# Refining a nanobody against a DsrE family protein

The target is a DsrE family protein from Xanthomonadales, or possibly one domain of it. The binder is a 122-residue nanobody.

Target sequence: MIMRVSVMVLGAPAESSASRLALAVLEAAWAAGAELDTVFLYHKGTYAALNRARQNDEWRRWSQLASAAGLRCVVCRTAWLSQMGAAATEIVPPFRLGGLADWLGACERSDRVLRFGSLS

Starting nanobody: QVQLVESGGGLVQAGASLRLSCAASGSISSSDIRRMGWYRQAPGKQRELVAAITGDGSIINYADSVKGRFTISRDRAKNMVYLQMNSLKPEDTAVYYCNFWWLAGGRLDFSWGQGTQVTVSS

Predicted structure:
């Protein structure tokens, strides 16, 4: 049985280690033969998809997991709009807007579901 | 830099077989290679995973559309990965790419090949 993994990221890259740890776990899981389903960016985790984050190493790593491992990189629409307000920018690949249905689907398809970060 | 070179593509009729090969060159040890895969991209579509194999060969996964028809394998001594494609269908027409993931300094790195065209006529 091939293990299928999804993760939720709750913390901003600049304020916590949540996205860095999620990337490391997903990369290690892929290297060990797992399938990757979804990373769901929620609350401040949505900051990973900001335009200014495009130049950092983490953006490149998300992009590579999406293209090579088929990782769906979903940003919670409600959280994105709430967090960005008037500064909102267009979401660009590898990220796309989504919602609870995307996360529930990921959980249904996955054998392991992990959460990185907290709601603070 | 690690360079990947695919070969073995071509034009064949439905029902035929092809074997794709991918060779990795450059300064990587076979023990550092953690995962290899074959991907394909049809016109107007995103690149999709076809088959992947772990560096030690212990875990293999296939897209549902190719299970039972395609077989991925590797030659550890030559840093090569293969895709045996049997019972080819017109919907298998795509550019096929290989991809290697390896450890470099405690982090995973990766490289893509240039692609090889597979065309299956009805």
């Amino acid at each position: 049985m091939i293990m299928r993994v999804s993760v939720m990221v709750l913390g901003a890259p600049a304020e916590s280690s949540a996205s860095r740890l999620a990337l490391a776990v997903l990369e290690a899981a892929w290297a060990a033969g797992a399938e990757l389903d979804t990373v769901f960016l929620y609350h401040k985790g949505t900051y990973a998809a900001l335009n200014r984050a495009r130049q950092n190493d983490e953006w490149r790593r998300w992009s590579q997991l999406a293209s090579a491992a088929g990782l769906r990189c979903v940003v919670c629409r409600t959280a994105w709009l709430s967090q960005m307000g008037a500064a909102a920018t267009e979401i660009v690949p590898p990220f796309r807007l989504g919602g609870l249905a995307d996360w529930l689907g990921a959980c249904e398809r996955s054998d392991r579901v992990l959460r990185f970060g907290s709601l603070s | 830099q690690v360079q990947l070179v695919e070969s073995g593509g071509g034009l064949v009729q439905a029902g035929a077989s092809l074997r794709l090969s991918c060779a990795a060159s450059g300064s990587i040890s076979s023990s550092d290679i953690r995962r290899m895969g074959w991907y394909r991209q049809a016109p107007g579509k995103q690149r999709e995973l076809v088959a992947a194999i772990t560096g030690d060969g212990s875990i293999i996964n296939y897209a549902d559309s190719v299970k039972g028809r395609f077989t991925i394998s590797r030659d550890r001594a030559k840093n090569m990965v293969y895709l045996q494609m049997n019972s080819l269908k017109p919907e298998d027409t795509a550019v096929y790419y290989c991809n290697f993931w390896w450890l470099a300094g405690g982090r995973l790195d990766f490289s893509w090949g240039q692609g090889t065209q597979v065309t299956v006529s009805s």

Numbering is sequential along each chain and follows no antibody scheme. The target's site is mostly helical: one stretch contributes E27, A28, W30, A31 and A32, and another D57, R60, Q64, L65, S67 and A68. Loop residues I2, G33, A34 and E35 complete it.

All structures and outcomes here are computed, with nothing measured in a laboratory. Each mutant is built from the current lead, initially the starting nanobody, and every replacement is in the binder.

## 1. N61→L + W101→V

N61 in CDR2 rests against target I2, while W101 in CDR3 lies against target W30, Q64 and A68. This mutant is predicted to perform far worse than the current lead. No reliable pose emerges. Valine probably cannot cover the surface that tryptophan spans, although L61 may also contribute.

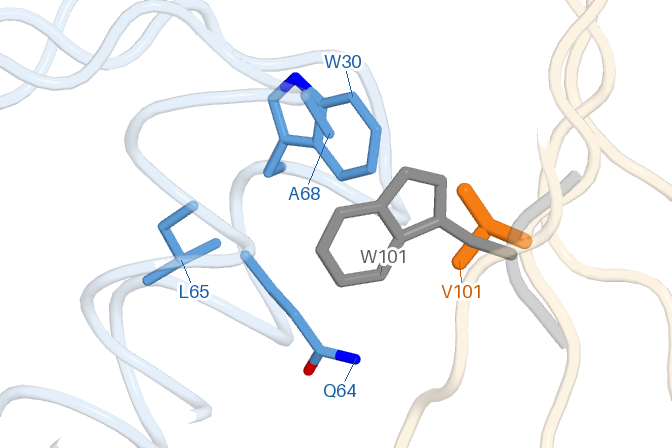
W101→V beside target W30, Q64, L65 and A68, with the old side chain gray, the new one orange and target residues blue. Here and below, any dashes link polar atoms that lie close in one sampled model; the text goes by what most predictions agree on, which may be fewer bonds.

## 2. R35→P + I59→Y

R35 in CDR1 hydrogen-bonds to the backbone of target W30, G33 and A34, and I59 in CDR2 touches target I2 and G33. Introducing this pair is expected to lower binding sharply. The nanobody has no clear placement. Proline cannot donate hydrogen bonds and may distort the loop, but its effect cannot be separated from tyrosine's.

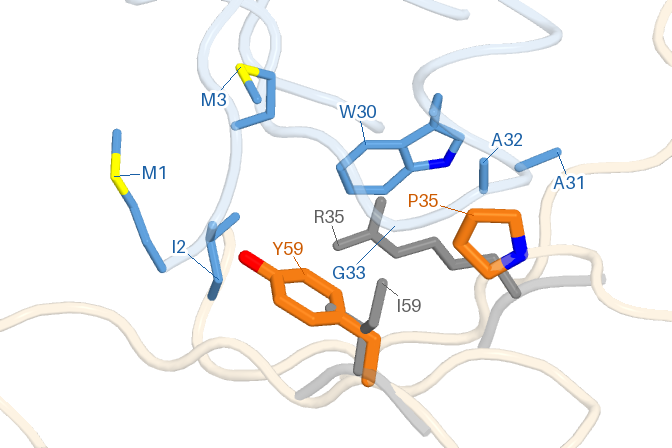
R35→P + I59→Y laid onto the lead's pose, near target I2, W30 and G33.

## 3. R35→L + L108→D

R35 bonds to the target backbone, and L108 in CDR3 leans on target E27 and A31. In the prediction, this form performs much worse than the current lead. Its binding geometry is uncertain. Leucine's side chain offers no hydrogen bonds, and aspartate would bring negative charge near target E27, so either could be responsible.

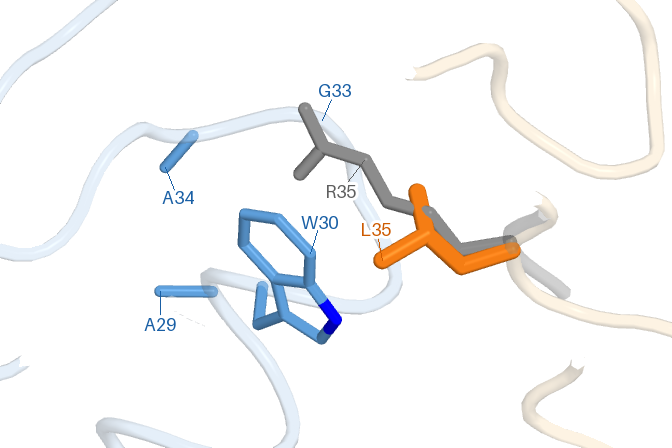
R35→L overlaid on the lead's pose, with target W30, G33 and A34.

## 4. N99→F + F110→Q

In CDR3, N99 grazes target A68 and F110 sits against target Q64. For this mutant, predicted binding is far lower. F99 meets target W30, Q110 keeps Q64 and hydrogen-bonds to target S67, and binder D109 gains a hydrogen bond to Q64. These added contacts do not explain the decline.

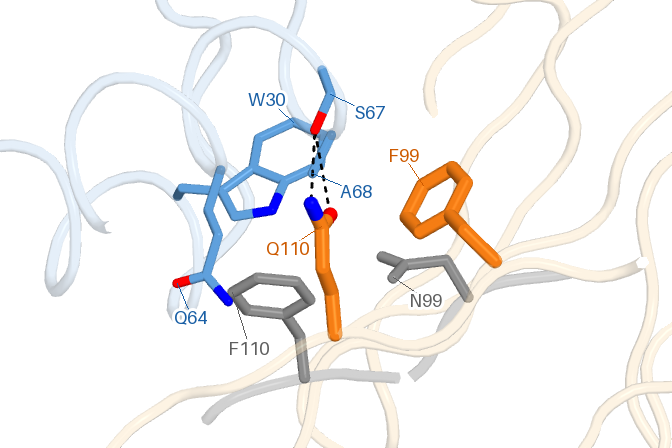
N99→F + F110→Q with target W30, Q64, S67 and A68.

## 5. R35→I + F110→T

R35 reaches the backbone around target G33, and F110 touches target Q64. Bearing these replacements, the nanobody is modelled to bind much less strongly. It finds no dependable pose. A plausible cost is that isoleucine's hydrocarbon side chain cannot satisfy the backbone carbonyls that arginine serves.

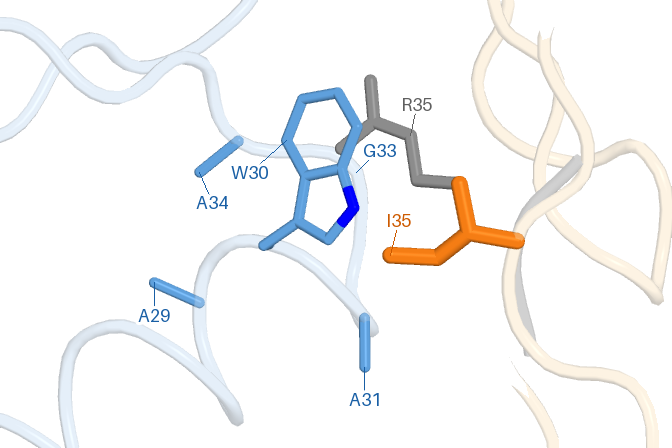
R35→I superimposed on the lead's pose, near target W30, G33 and A34.

## 6. R34→Y + L108→I

R34 in CDR1 touches target A31, as does L108, which also meets target E27. With this pair, computed affinity decreases greatly relative to the current lead. No trustworthy contacts remain to explain it. Losing arginine's charge could matter, as could isoleucine's branching close to the backbone.

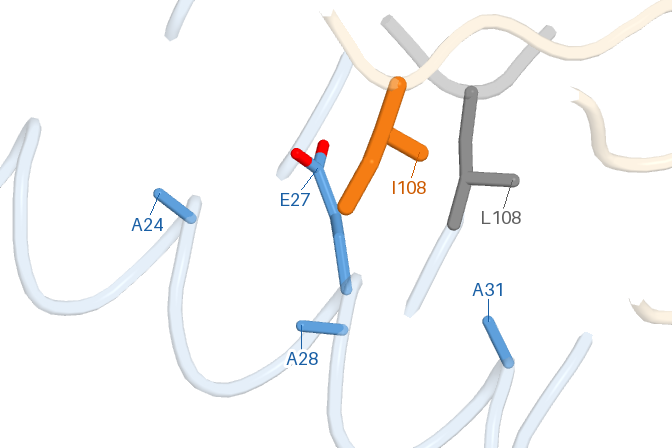
L108→I beside target A24, E27, A28 and A31.

## 7. R35→K + F110→E

R35 donates hydrogen bonds to the target backbone, while F110 rests on target Q64. The mutant is predicted to perform far worse than the current lead. Its placement is unresolved. Lysine keeps the positive charge but lacks arginine's broad bonding group, and glutamate may be unfavorable beside the binder's already acidic D109.

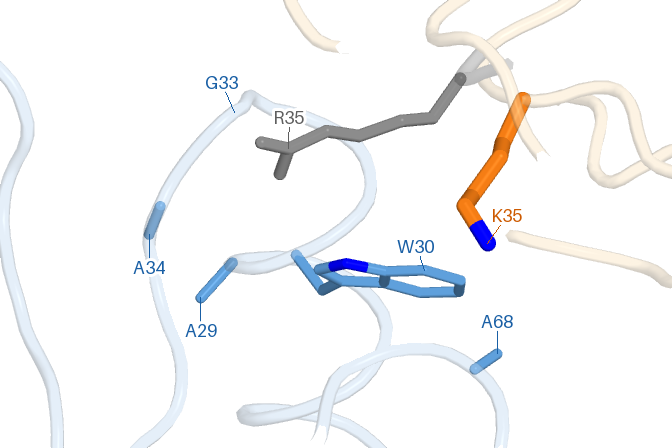
R35→K with target W30, G33, A34 and A68.

## 8. R34→P + R35→Y

R34 contacts target A31, and R35 engages target W30, G33 and A34. Introducing both replacements is expected to lower binding steeply. No convincing complex forms. The pair strips two positive charges from CDR1, and proline may also force the loop out of shape.

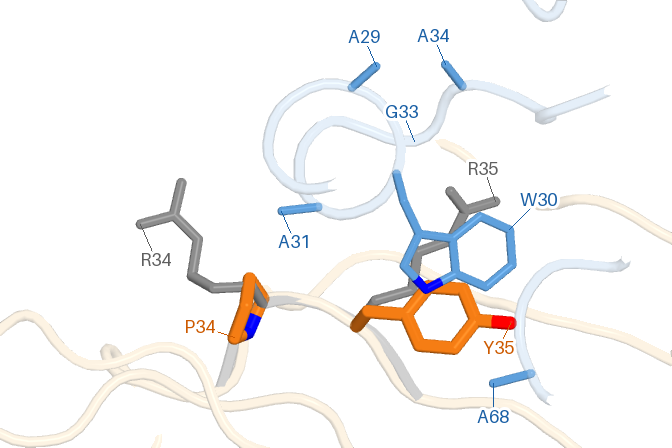
R34→P + R35→Y laid onto the lead's pose, near target W30, A31, G33 and A34.

## 9. R35→F + F110→W

R35 bonds to the target backbone at the end of a helix, and F110 meets target Q64. This form performs far worse than the current lead in the computation. The pose is uncertain. Phenylalanine cannot replace arginine's hydrogen bonds, and the larger tryptophan may crowd its surroundings.

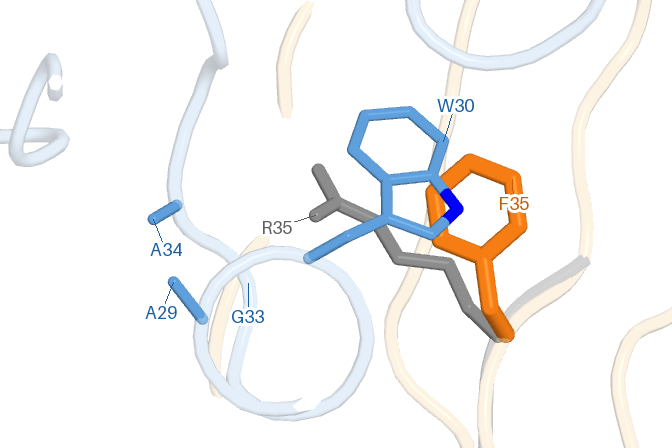
R35→F overlaid on the lead's pose, beside target W30, G33 and A34.

## 10. R35→K + I60→T

R35 bonds to target W30, G33 and A34, while I60 in CDR2 only brushes target I2. For this mutant, predicted binding is about steady, and the current lead stays.

K35 keeps the backbone bond to W30 and touches target W30 and A31, and T60 still brushes I2. Binder R34 and N61 lose their packing. Lysine thus seems a workable donor here, which points to F110→E as the likelier problem in mutant 7, unless T60 is compensating.

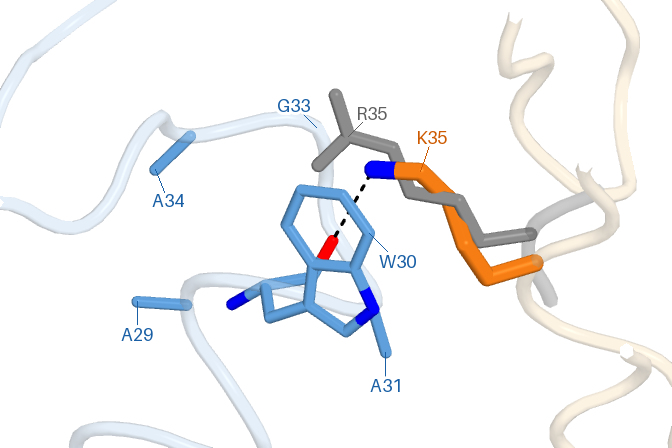
R35→K near target W30, A31, G33 and A34.

## 11. R35→Q + N99→I

R35 engages the target backbone, and N99 lightly touches target A68. Bearing this pair, the nanobody is predicted to bind far less strongly. It cannot be placed reliably. Glutamine can donate hydrogen bonds but is shorter and neutral, so reach or charge may matter, though I99 could also be at fault.

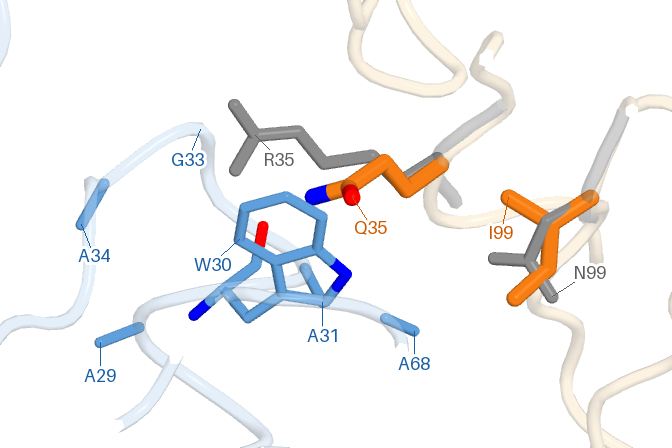
R35→Q + N99→I superimposed on the lead's pose, with target W30, G33, A34 and A68.

## 12. R34→E + I59→M

R34 lies against target A31, and I59 against target I2 and G33. With these replacements, modelled affinity falls far below that of the current lead. No credible pose appears. Reversing the charge near the helix carrying target E27 may be unfavorable, and flexible methionine may fit less snugly than isoleucine.

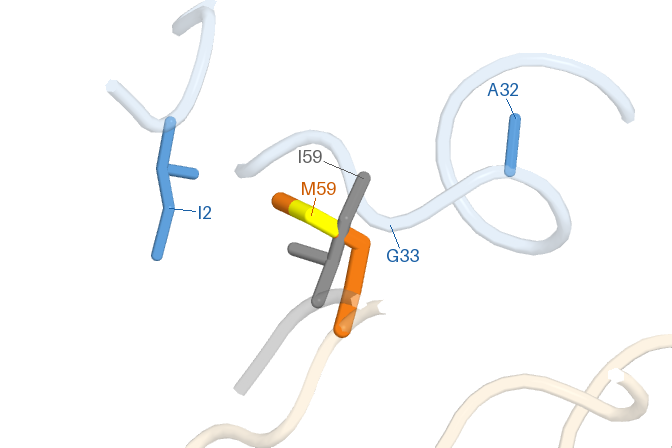
I59→M beside target I2, A32 and G33.

## 13. N61→S + F110→A

N61 contacts target I2, and F110 contacts target Q64. The mutant is predicted to perform better than the current lead and takes its place, carrying both replacements forward.

S61 and A110 only graze those same partners, so the contacts do not explain the gain. Smaller side chains may let the surfaces settle together, but neither replacement can be credited alone.

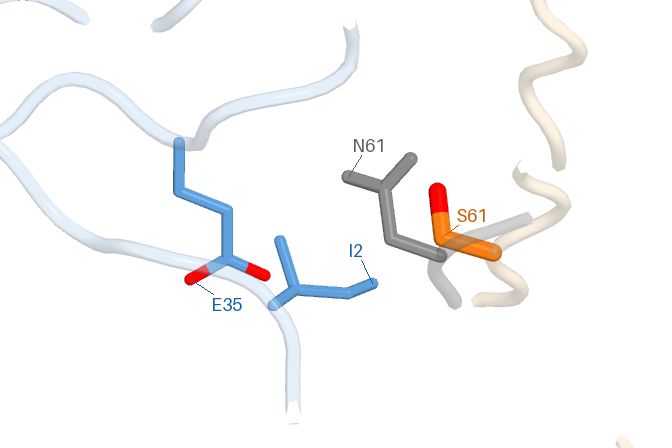
N61→S with target I2 and E35.

## 14. R34→D + A110→I

R34 rests on target A31, and A110 just reaches target Q64. Introducing this pair is expected to lower binding greatly. No dependable arrangement emerges. As in mutant 12, an acid at position 34 may be unwelcome, while isoleucine restores bulk at position 110.

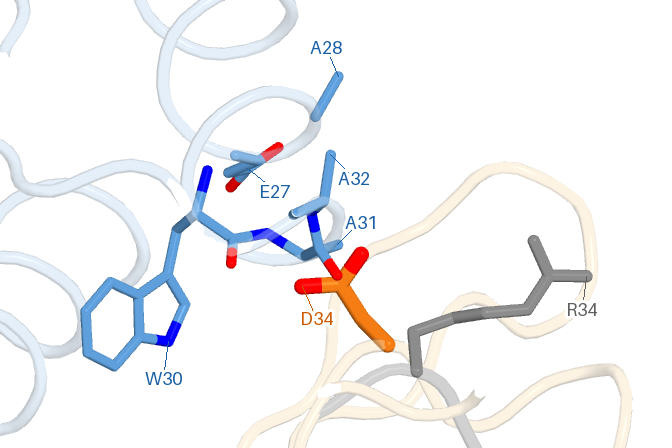
R34→D laid onto the lead's pose, near target E27, W30 and A31.

## 15. W102→Y + L108→Y

W102 in CDR3 has no consistent target contact, while L108 touches target E27 and A31. This form is predicted to perform better, and it becomes the current lead with both replacements.

Y102 likewise has no consistent contact, but Y108 spreads across target E27, A28 and A31. Binder W101 gains packing against E27 and A31, and binder D109 hydrogen-bonds to target Q64 in place of binder W112. Binder R107 also no longer sits close to the like-charged target R61. A flat ring plausibly suits this alanine-rich helix face, although Y102 may help by shaping the loop.

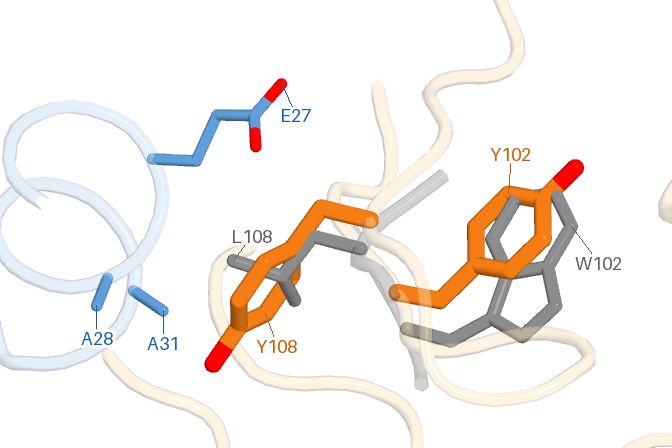
W102→Y + L108→Y with target E27, A28 and A31.

## 16. R35→L + S61→D

R35 still bonds to the target backbone, and S61 skims target I2 and E35. For this mutant, computed binding is much lower. The pose is unresolved. Leucine again removes the side-chain donor, and aspartate may be repelled by target E35.

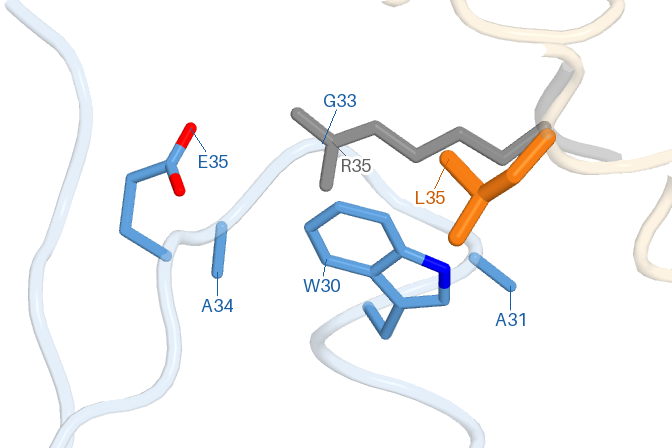
R35→L overlaid on the lead's pose, beside target W30, G33, A34 and E35.

## 17. R34→L + T54→Y

R34 touches target A31, while T54 in CDR2 brushes target A31, A32 and G33. Bearing these replacements, the nanobody is expected to bind far less strongly. It adopts a different pose, with L34 on target A53 and Y54 against target L50 and E90, hydrogen-bonding to the latter. Tyrosine may be too large for the original site, though losing R34 could also drive the move.

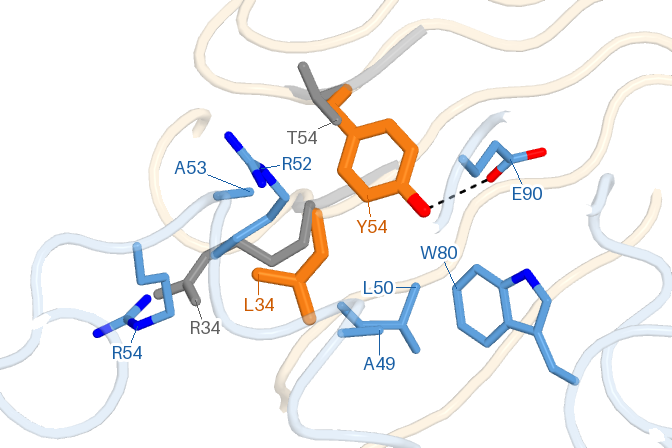
R34→L + T54→Y near target L50, A53 and E90, with the old binder laid onto the new pose.

## 18. S61→N + Y108→L

Both replacements restore starting residues. S61 grazes target I2 and E35, and Y108 covers target E27, A28 and A31. With this pair, predicted affinity decreases relative to the current lead.

N61 makes the same faint contacts as serine, but L108 loses A28. The contacts that binder W101 and D109 gain in mutant 15 disappear, binder W112 bonds to target Q64 again, and binder R107 returns near target R61. Since Y102 remains, this suggests that Y108 supports the CDR3 arrangement, although N61 may share in the decline.

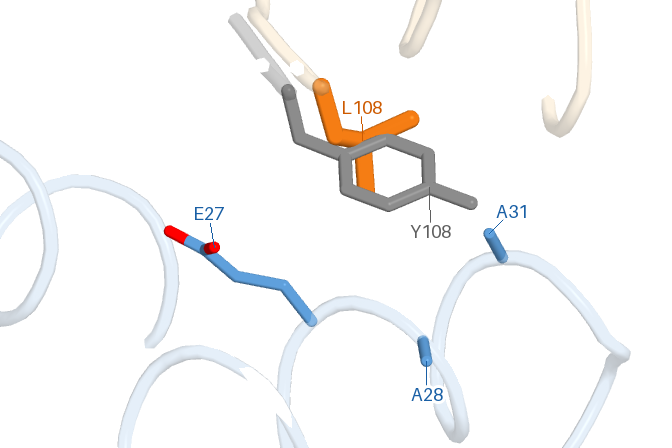
Y108→L beside target E27, A28 and A31.

## What this target wants from a binder

The best design is mutant 15, carrying N61→S + W102→Y + L108→Y + F110→A. It is predicted to bind far better than the starting nanobody, with a confidently modelled interface.

Final sequence: QVQLVESGGGLVQAGASLRLSCAASGSISSSDIRRMGWYRQAPGKQRELVAAITGDGSIISYADSVKGRFTISRDRAKNMVYLQMNSLKPEDTAVYYCNFWYLAGGRYDASWGQGTQVTVSS

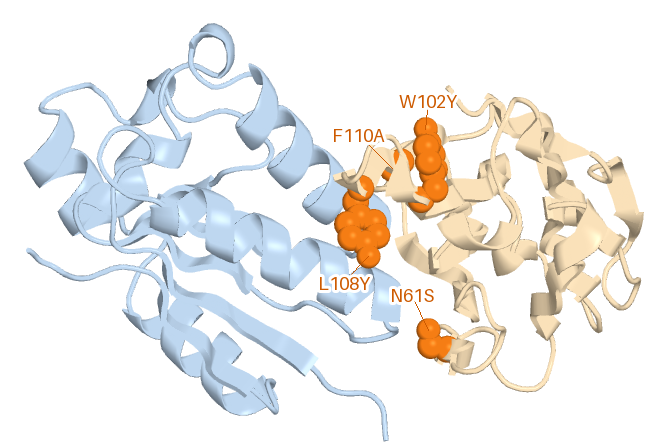
The final complex, with the target pale blue, the binder pale orange and side chains that differ from the start as orange spheres.

The predictions favor a long, positive hydrogen-bond donor at binder position 35, facing the backbone of target W30, G33 and A34. Arginine fills this role, and lysine is tolerated in one pairing. They also favor aromatic rings on the target's helices: W101 spanning both stretches, Y108 over E27, A28 and A31, and the unvaried framework residues Y39 and W112 around A68.

Around this core, binder R34 touches target A31, and I59 supplies nonpolar packing against target I2 and G33. Binder R107 and D109, also unvaried, form salt bridges with target D57 and R60, respectively. Small residues at binder positions 61 and 110 are favored as a pair.

The predictions argue against neutral residues at 35, replacing R34, shrinking W101, placing bulky groups at 54 or 99, and adding acids at 34, 61, 108 or 110. Because every mutant pairs two replacements, these warnings are inferences, best supported at positions 34 and 35, where the pattern recurs with different partners.